The target was a DUF721 domain-containing protein from Gammaproteobacteria.

Target sequence: MQDKTKENPTNFKAEGKLGMLFEKAKSHNRFNSKFQSQVPAELSGLSLSLVDGQKVFLVASSASVAYRAQKQKKLLLTILKNIEGLSDAKSLAIMVDEKKY

Starting minibinder: SELFFIDLPELIPVFYILRLNILGVKMISEEGGDVKDAKREMRKLISAIAESLSDLYKNAPESKKEYVKKLKSESISILEDSLNAIN

This is the structural model for those sequences.
């Protein structure tokens, strides 16, 4: 997560066409930010990847996180249902992705 | 002169978010879902970003050109490979 202080050495910003394209990309995953803020600490390696109808797709940062998430699907579904726009969620799937940026 | 203003460190979170979305589309495809529309939209977006990064490279200050080139070649390639791996 980028620090909000003015640590950049220049006035460079993603504006114009490029900025609009990046805002569109960020809007694809608007639920992930809310999800991560409500996830218990023991599941902090989970990210919301996509919503397709009533199914929510999650990505776990490790096999350990995925294992714990598999054991707590009911809790995770309750958390998801409390997010505005996801009250219709009925199921979830979890995959592991250990690649980091 | 026209200066191209961009906060390059902010681009990395955007590429991470795009990869998360592509992995979601992959999971849907592996479960037998129809992903044609989703793949098409993601490919359009990735291609548009790649084109904008090429324009950024052409207009970037010399001190930033190598960083933009590396950002494009590394991040866009990862996204394209991820998308192309979806059946």
């Amino acid at each position: 997560m980028q620090d909000k202080t003015k640590e950049n050495p220049t006035n460079f910003k993603a504006e114009g066409k490029l900025g609009m394209l990046f805002e569109k990309a960020k809007s694809h995953n608007r639920f992930n930010s809310k999800f991560q803020s409500q996830v218990p600490a023991e599941l902090s390696g989970l990210s919301l990847s996509l919503v397709d109808g009533q199914k929510v797709f999650l990505v776990a940062s490790s096999a350990s996180v995925a294992y714990r998430a598999q054991k707590q699907k009911k809790l995770l579904l309750t958390i998801l249902k409390n997010i505005e726009g996801l009250s219709d969620a009925k199921s979830l799937a979890i995959m592991v992705d250990e690649k980091k940026y | 002169s026209e200066l191209f203003f961009i906060d390059l460190p902010e681009l990395i979170p955007v590429f991470y978010i795009l990869r998360l979305n592509i992995l979601g589309v992959k999971m849907i495809s592996e479960e037998g879902g129809d992903v044609k529309d989703a793949k098409r939209e993601m490919r359009k977006l990735i291609s548009a970003i790649a084109e904008s990064l090429s324009d950024l490279y052409k207009n970037a200050p010399e001190s930033k050109k190598e960083y933009v080139k590396k950002l494009k070649s590394e991040s866009i390639s990862i996204l394209e490979d991820s998308l192309n791996a979806i059946n």

All structures and binding outcomes here were computed, not measured.

The first step was P13N, in binder helix 1, where the proline had no consistent contact with the target. Built from the starting design, the variant was predicted to be the stronger binder by far. The asparagine only grazed target A25 and N29, but the binder shifted: its V14 met target L21, its I17 met target H28, and its N21 hydrogen-bonded to the backbone of target S49. Proline lacks the backbone NH that a helix uses for hydrogen bonding, so removing it probably let the helix sit better. P13N was carried forward.

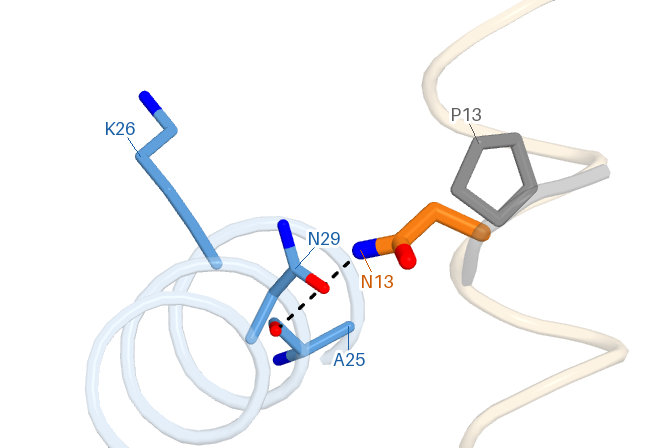
P13N beside target A25, K26 and N29, with the old side chain in gray, the new one in orange and target residues in blue. Here and below, any dashes link polar atoms that lie close in one sampled model; some don't hold up in repeat predictions, and the text doesn't count them.

Y16H/L18F replaced a tyrosine that hydrogen-bonded to target S47 and a leucine that had no regular partner in this pose. The pair came out about level with the best design so far in the predictions and was not kept. Binder H16 lay against target Y101, F18 found no lasting contact, and binder A48 reached target K17. The bond to S47 seemed dispensable, at least with another polar aromatic ring at position 16.

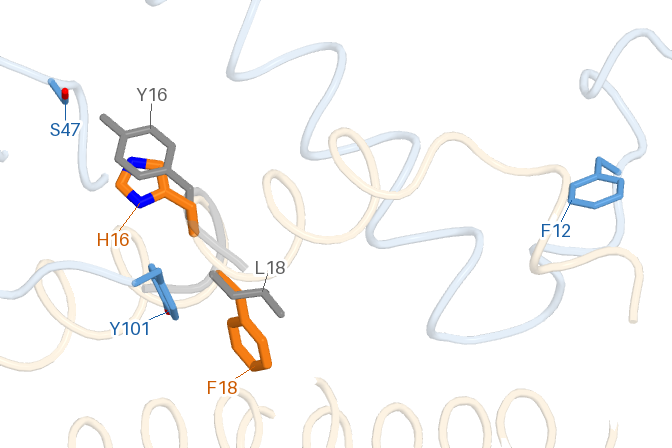
Y16H/L18F with target F12, S47 and Y101.

E10K reversed the charge of a helix 1 glutamate that rested on target F22. With it included, modelled binding closely tracked the best design so far, which stayed in place. The lysine just brushed F22, while binder N13 gained a hydrogen bond to target N29. A negative charge was apparently not needed here.

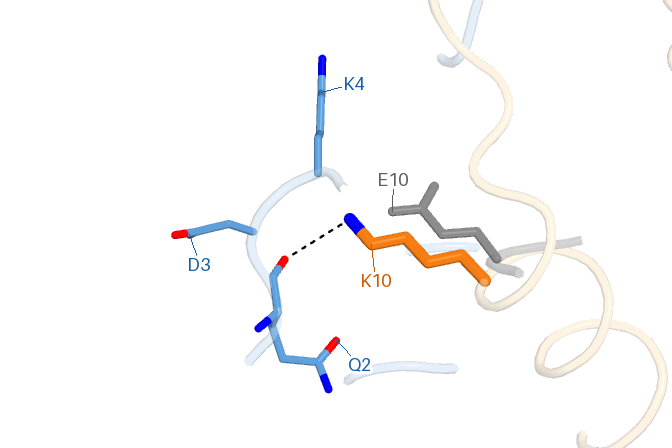
E10K with target Q2, D3 and K4, the old binder superimposed on the new pose.

R19M changed a helix 1 arginine that formed a salt bridge with target D97 and lay against target Y101 and the like-charged K99. The variant was a far weaker binder in the prediction. It could not be placed reliably, so there were no new contacts to interpret. Methionine is long but uncharged, and losing the salt bridge with nothing to compensate was a plausible cause.

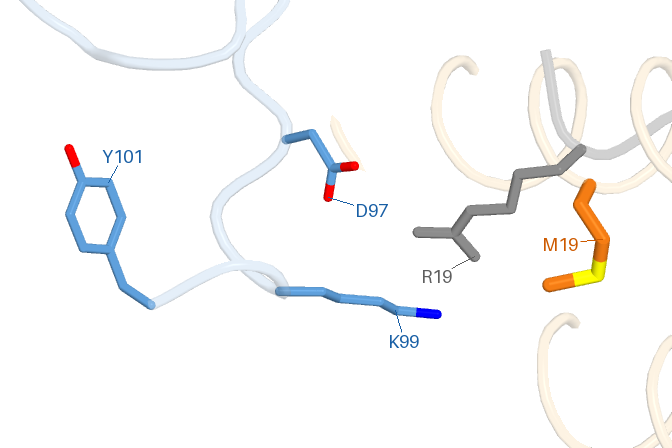
R19M with target D97, K99 and Y101.

In helix 2, I49Y replaced an isoleucine that sat against target L21. If tested, it would be expected to finish far behind the best design so far. The tyrosine hardly reached L21, and the binder moved, bringing its M27 onto target I94. A bulky ring with a polar tip probably fitted poorly where a compact aliphatic side chain had been.

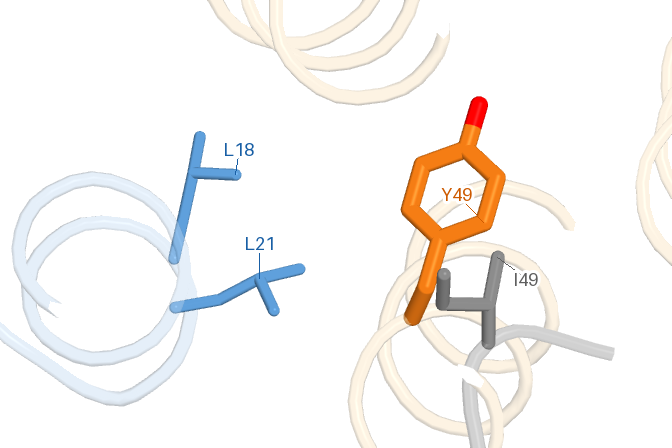
I49Y with target L18 and L21.

G24I/I49V shortened that same isoleucine and replaced a helix 1 glycine whose backbone hydrogen-bonded to target S49. With both present, the binder was predicted to underperform badly, and no dependable pose emerged. Glycine lets a helix lie very close to a strand, so a branched side chain may have blocked the approach. Weaker packing at position 49 could also have contributed.

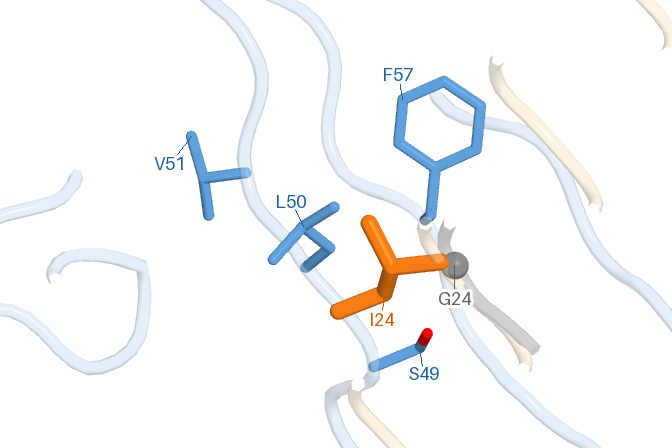
G24I with target S49, L50, V51 and F57, the variant superimposed on the earlier design's pose.

E10L/G24T changed the glutamate on target F22 along with the glycine bonded to target S49. Predicted binding was much weaker, and the placement was again uncertain. Threonine, like isoleucine, branches right next to the backbone. Since position 10 had accepted lysine, crowding at 24 was the likelier explanation, although neither substitution was tried alone.

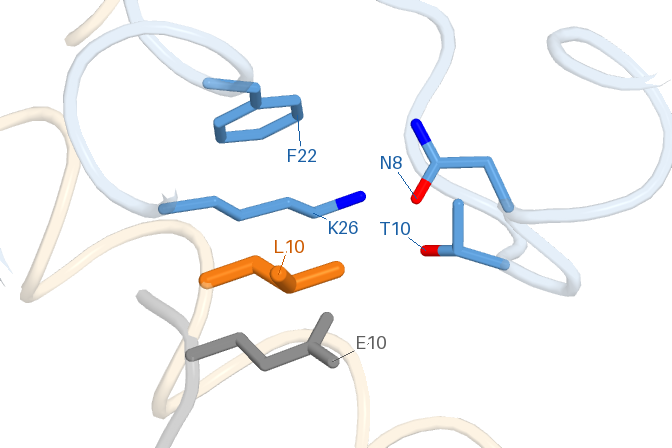
E10L with target N8, T10, F22 and K26.

E41W put tryptophan in place of a helix 2 glutamate with no persistent target contact. It came out far behind the best design so far in the calculations. The ring did lean on target K24, so the contacts did not explain the loss.

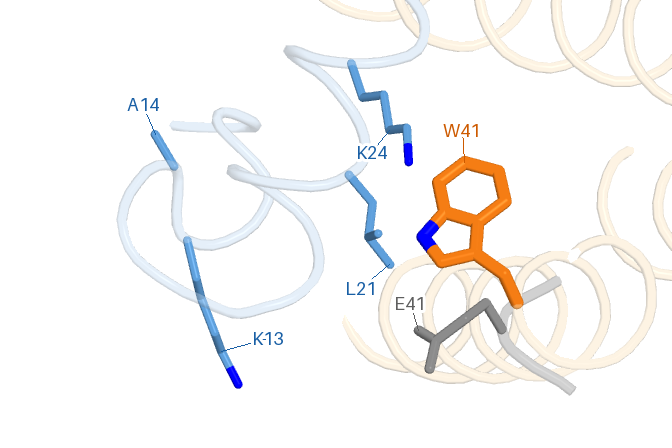
E41W with target K13, A14, L21 and K24.

The next step was F15Y/L20I, both in helix 1. Binder F15 had touched target Y101, while L20 lay on target S47 and V59 and made a backbone hydrogen bond to S49. The pair was predicted to bind far worse, with no trustworthy pose. An added hydroxyl or a relocated branch may have upset a close fit, but the two effects could not be separated.

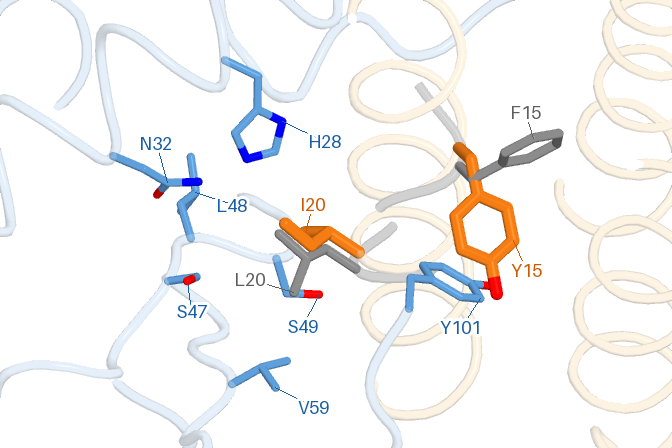
F15Y/L20I with target H28, N32, S47, L48, S49, V59 and Y101, the variant overlaid on the earlier design's pose.

Y16T swapped the tyrosine bonded to target S47 for a smaller hydroxyl-bearing residue. This variant was modelled as a weaker binder than the best design so far. Threonine held no steady contact, presumably because it was too short to reach S47 and had no ring to offer instead.

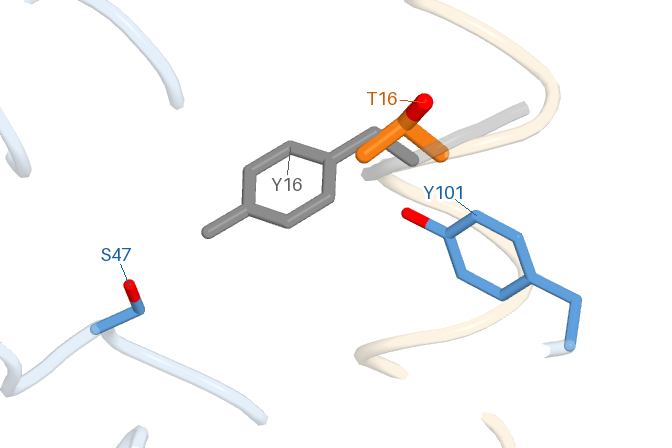
Y16T with target S47 and Y101.

L11R put a charge where a helix 1 leucine met target F22. It was predicted to fall behind the best design so far. The arginine found no stable partner, and the binder shifted, losing the contacts its V14, I17 and N21 had gained with P13N. The greasy surface around F22 seemed to need a hydrophobic residue here to hold the helix in position.

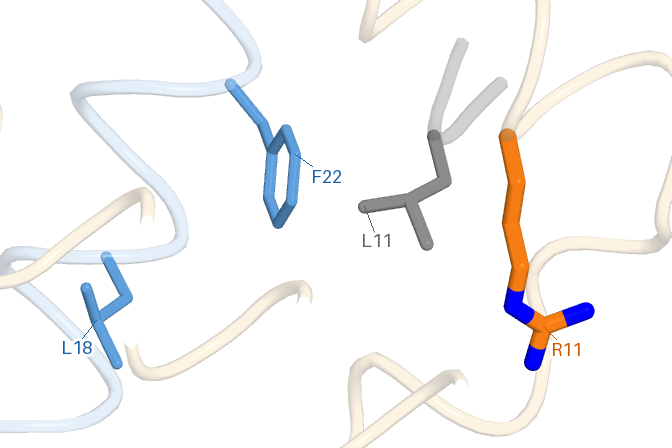
L11R with target L18 and F22.

E10T/L45N replaced the glutamate on target F22 and a helix 2 leucine on target L21. Computed binding stayed close to that of the best design so far, and the pair was not retained. Both new residues kept those partners, and binder N13 hydrogen-bonded to target N29. Smaller polar side chains appeared adequate at both sites.

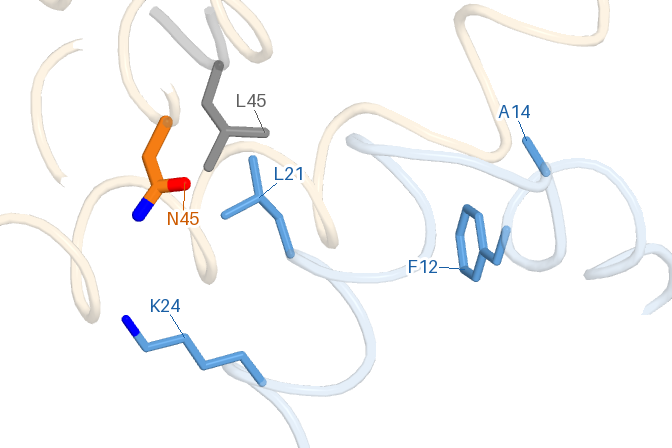
L45N with target F12, A14, L21 and K24.

Y16L exchanged the tyrosine bonded to target S47 for an aliphatic residue. The result was a much weaker predicted binder. Leucine settled against target Y101, and the pose changed. Histidine had also reached Y101, with no overall penalty, so that contact did not explain the difference. Together with Y16T, this suggested a preference for a flat, polar ring.

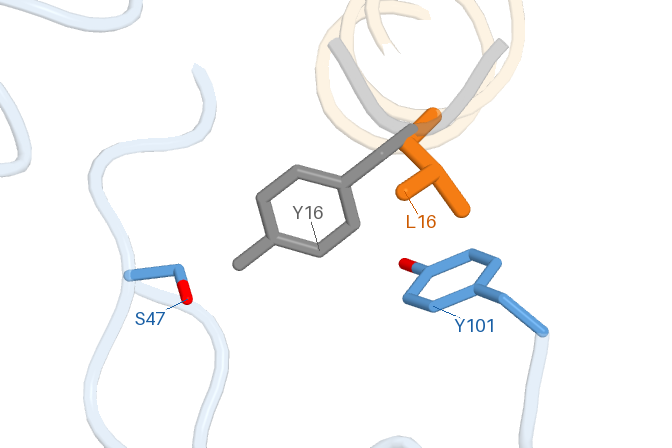
Y16L with target S47 and Y101.

E10F/R19N altered both the glutamate on target F22 and the arginine paired with target D97. The prediction put it about level with the best design so far, and it was not kept. Binder F10 spread across target L18, L21 and F22, while N19 merely skimmed target Y101. In the shifted pose, binder N21 bonded to target K24, binder A48 reached target K17, binder L45 moved from target L21 to M20, and binder V14 left F22. The added packing may have offset the missing salt bridge, or asparagine may simply have suited position 19 better than methionine.

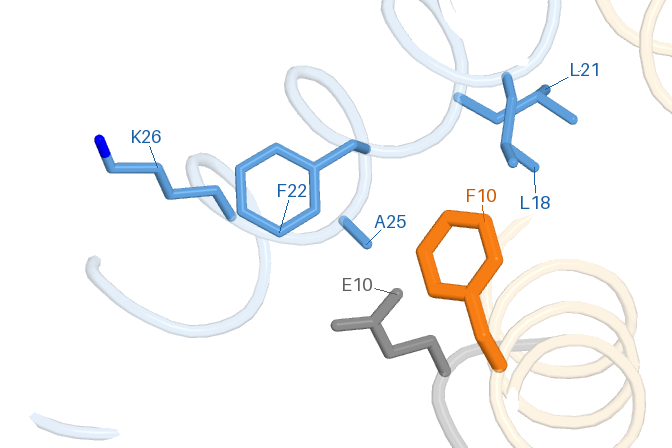
E10F with target L18, L21, F22, A25 and K26.

Y16H/D37R replaced the tyrosine bonded to target S47 and a helix 2 aspartate that had no regular contact. With both included, the binder was predicted to outbind the best design so far by a wide margin. Binder R37 formed a salt bridge with target D52, while H16 had no steady partner. The pose shifted, so that binder N13 bonded to target N29, and binder N21 bonded to target K24 and touched L50. Binder L20 and L23 lost target S47 and M95, respectively. Y16H had been in a neutral pair earlier, making the charge reversal near D52 the likelier cause, though it was never isolated. Both substitutions joined P13N.

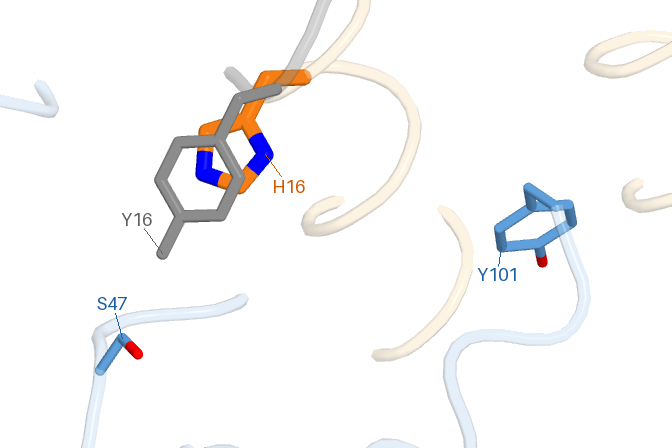
Y16H with target S47 and Y101.

D7I replaced an aspartate early in helix 1 that made only glancing contact with target K13 and F22. Built from the best design so far, it was predicted to be the stronger binder and was kept. The isoleucine nestled against target F12 and L18, binder L3 also reached F12, and binder L11 met target L18 and F22. Extending this hydrophobic cluster apparently outweighed the loss of binder E10's salt bridge to target K26, binder N13's bond to target N29 and binder I49's contact with target L21.

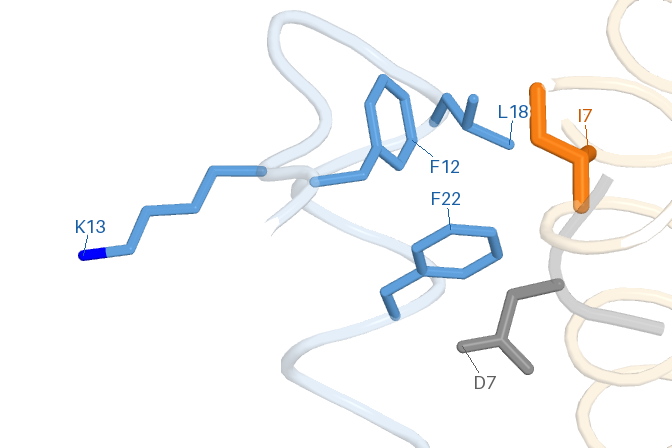
D7I with target F12, K13, L18 and F22.

The best design overall carried D7I/P13N/Y16H/D37R. It had a confidently modelled interface and was predicted to bind far better than the start.

Final sequence: SELFFIILPELINVFHILRLNILGVKMISEEGGDVKRAKREMRKLISAIAESLSDLYKNAPESKKEYVKKLKSESISILEDSLNAIN

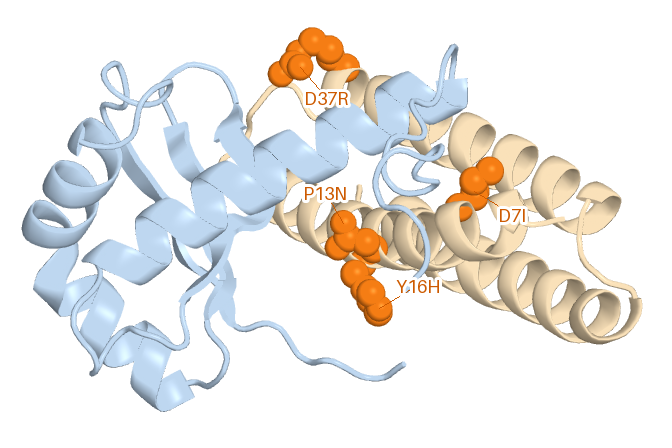
The final complex, with the target in pale blue, the binder in pale orange and the side chains changed from the start as orange spheres.

For this target, the predictions favored a long first helix with no proline at 13 and a hydrophobic face. Aliphatic residues at binder positions 3, 6, 7, 11 and 14 covered the target patch around F12, L18, L21 and F22. Farther along, binder L23, M27 and I28 covered the strand surface around target F57, V59 and M95. Between these patches, binder L20, N21 and G24 hydrogen-bonded with target S49. Complementary charges completed the interface, with binder R19, E31, R37 and E51 paired to target D97, K55, D52 and K17, respectively.

The predictions also favored tyrosine or histidine at binder position 16 and a compact hydrophobic residue at 49, while position 10 accepted varied chemistry. They argued against arginine at 11, threonine or leucine at 16, methionine at 19, tryptophan at 41 and tyrosine at 49. Branched side chains at 24 and the F15Y/L20I combination also looked best avoided, though that evidence came only from paired substitutions.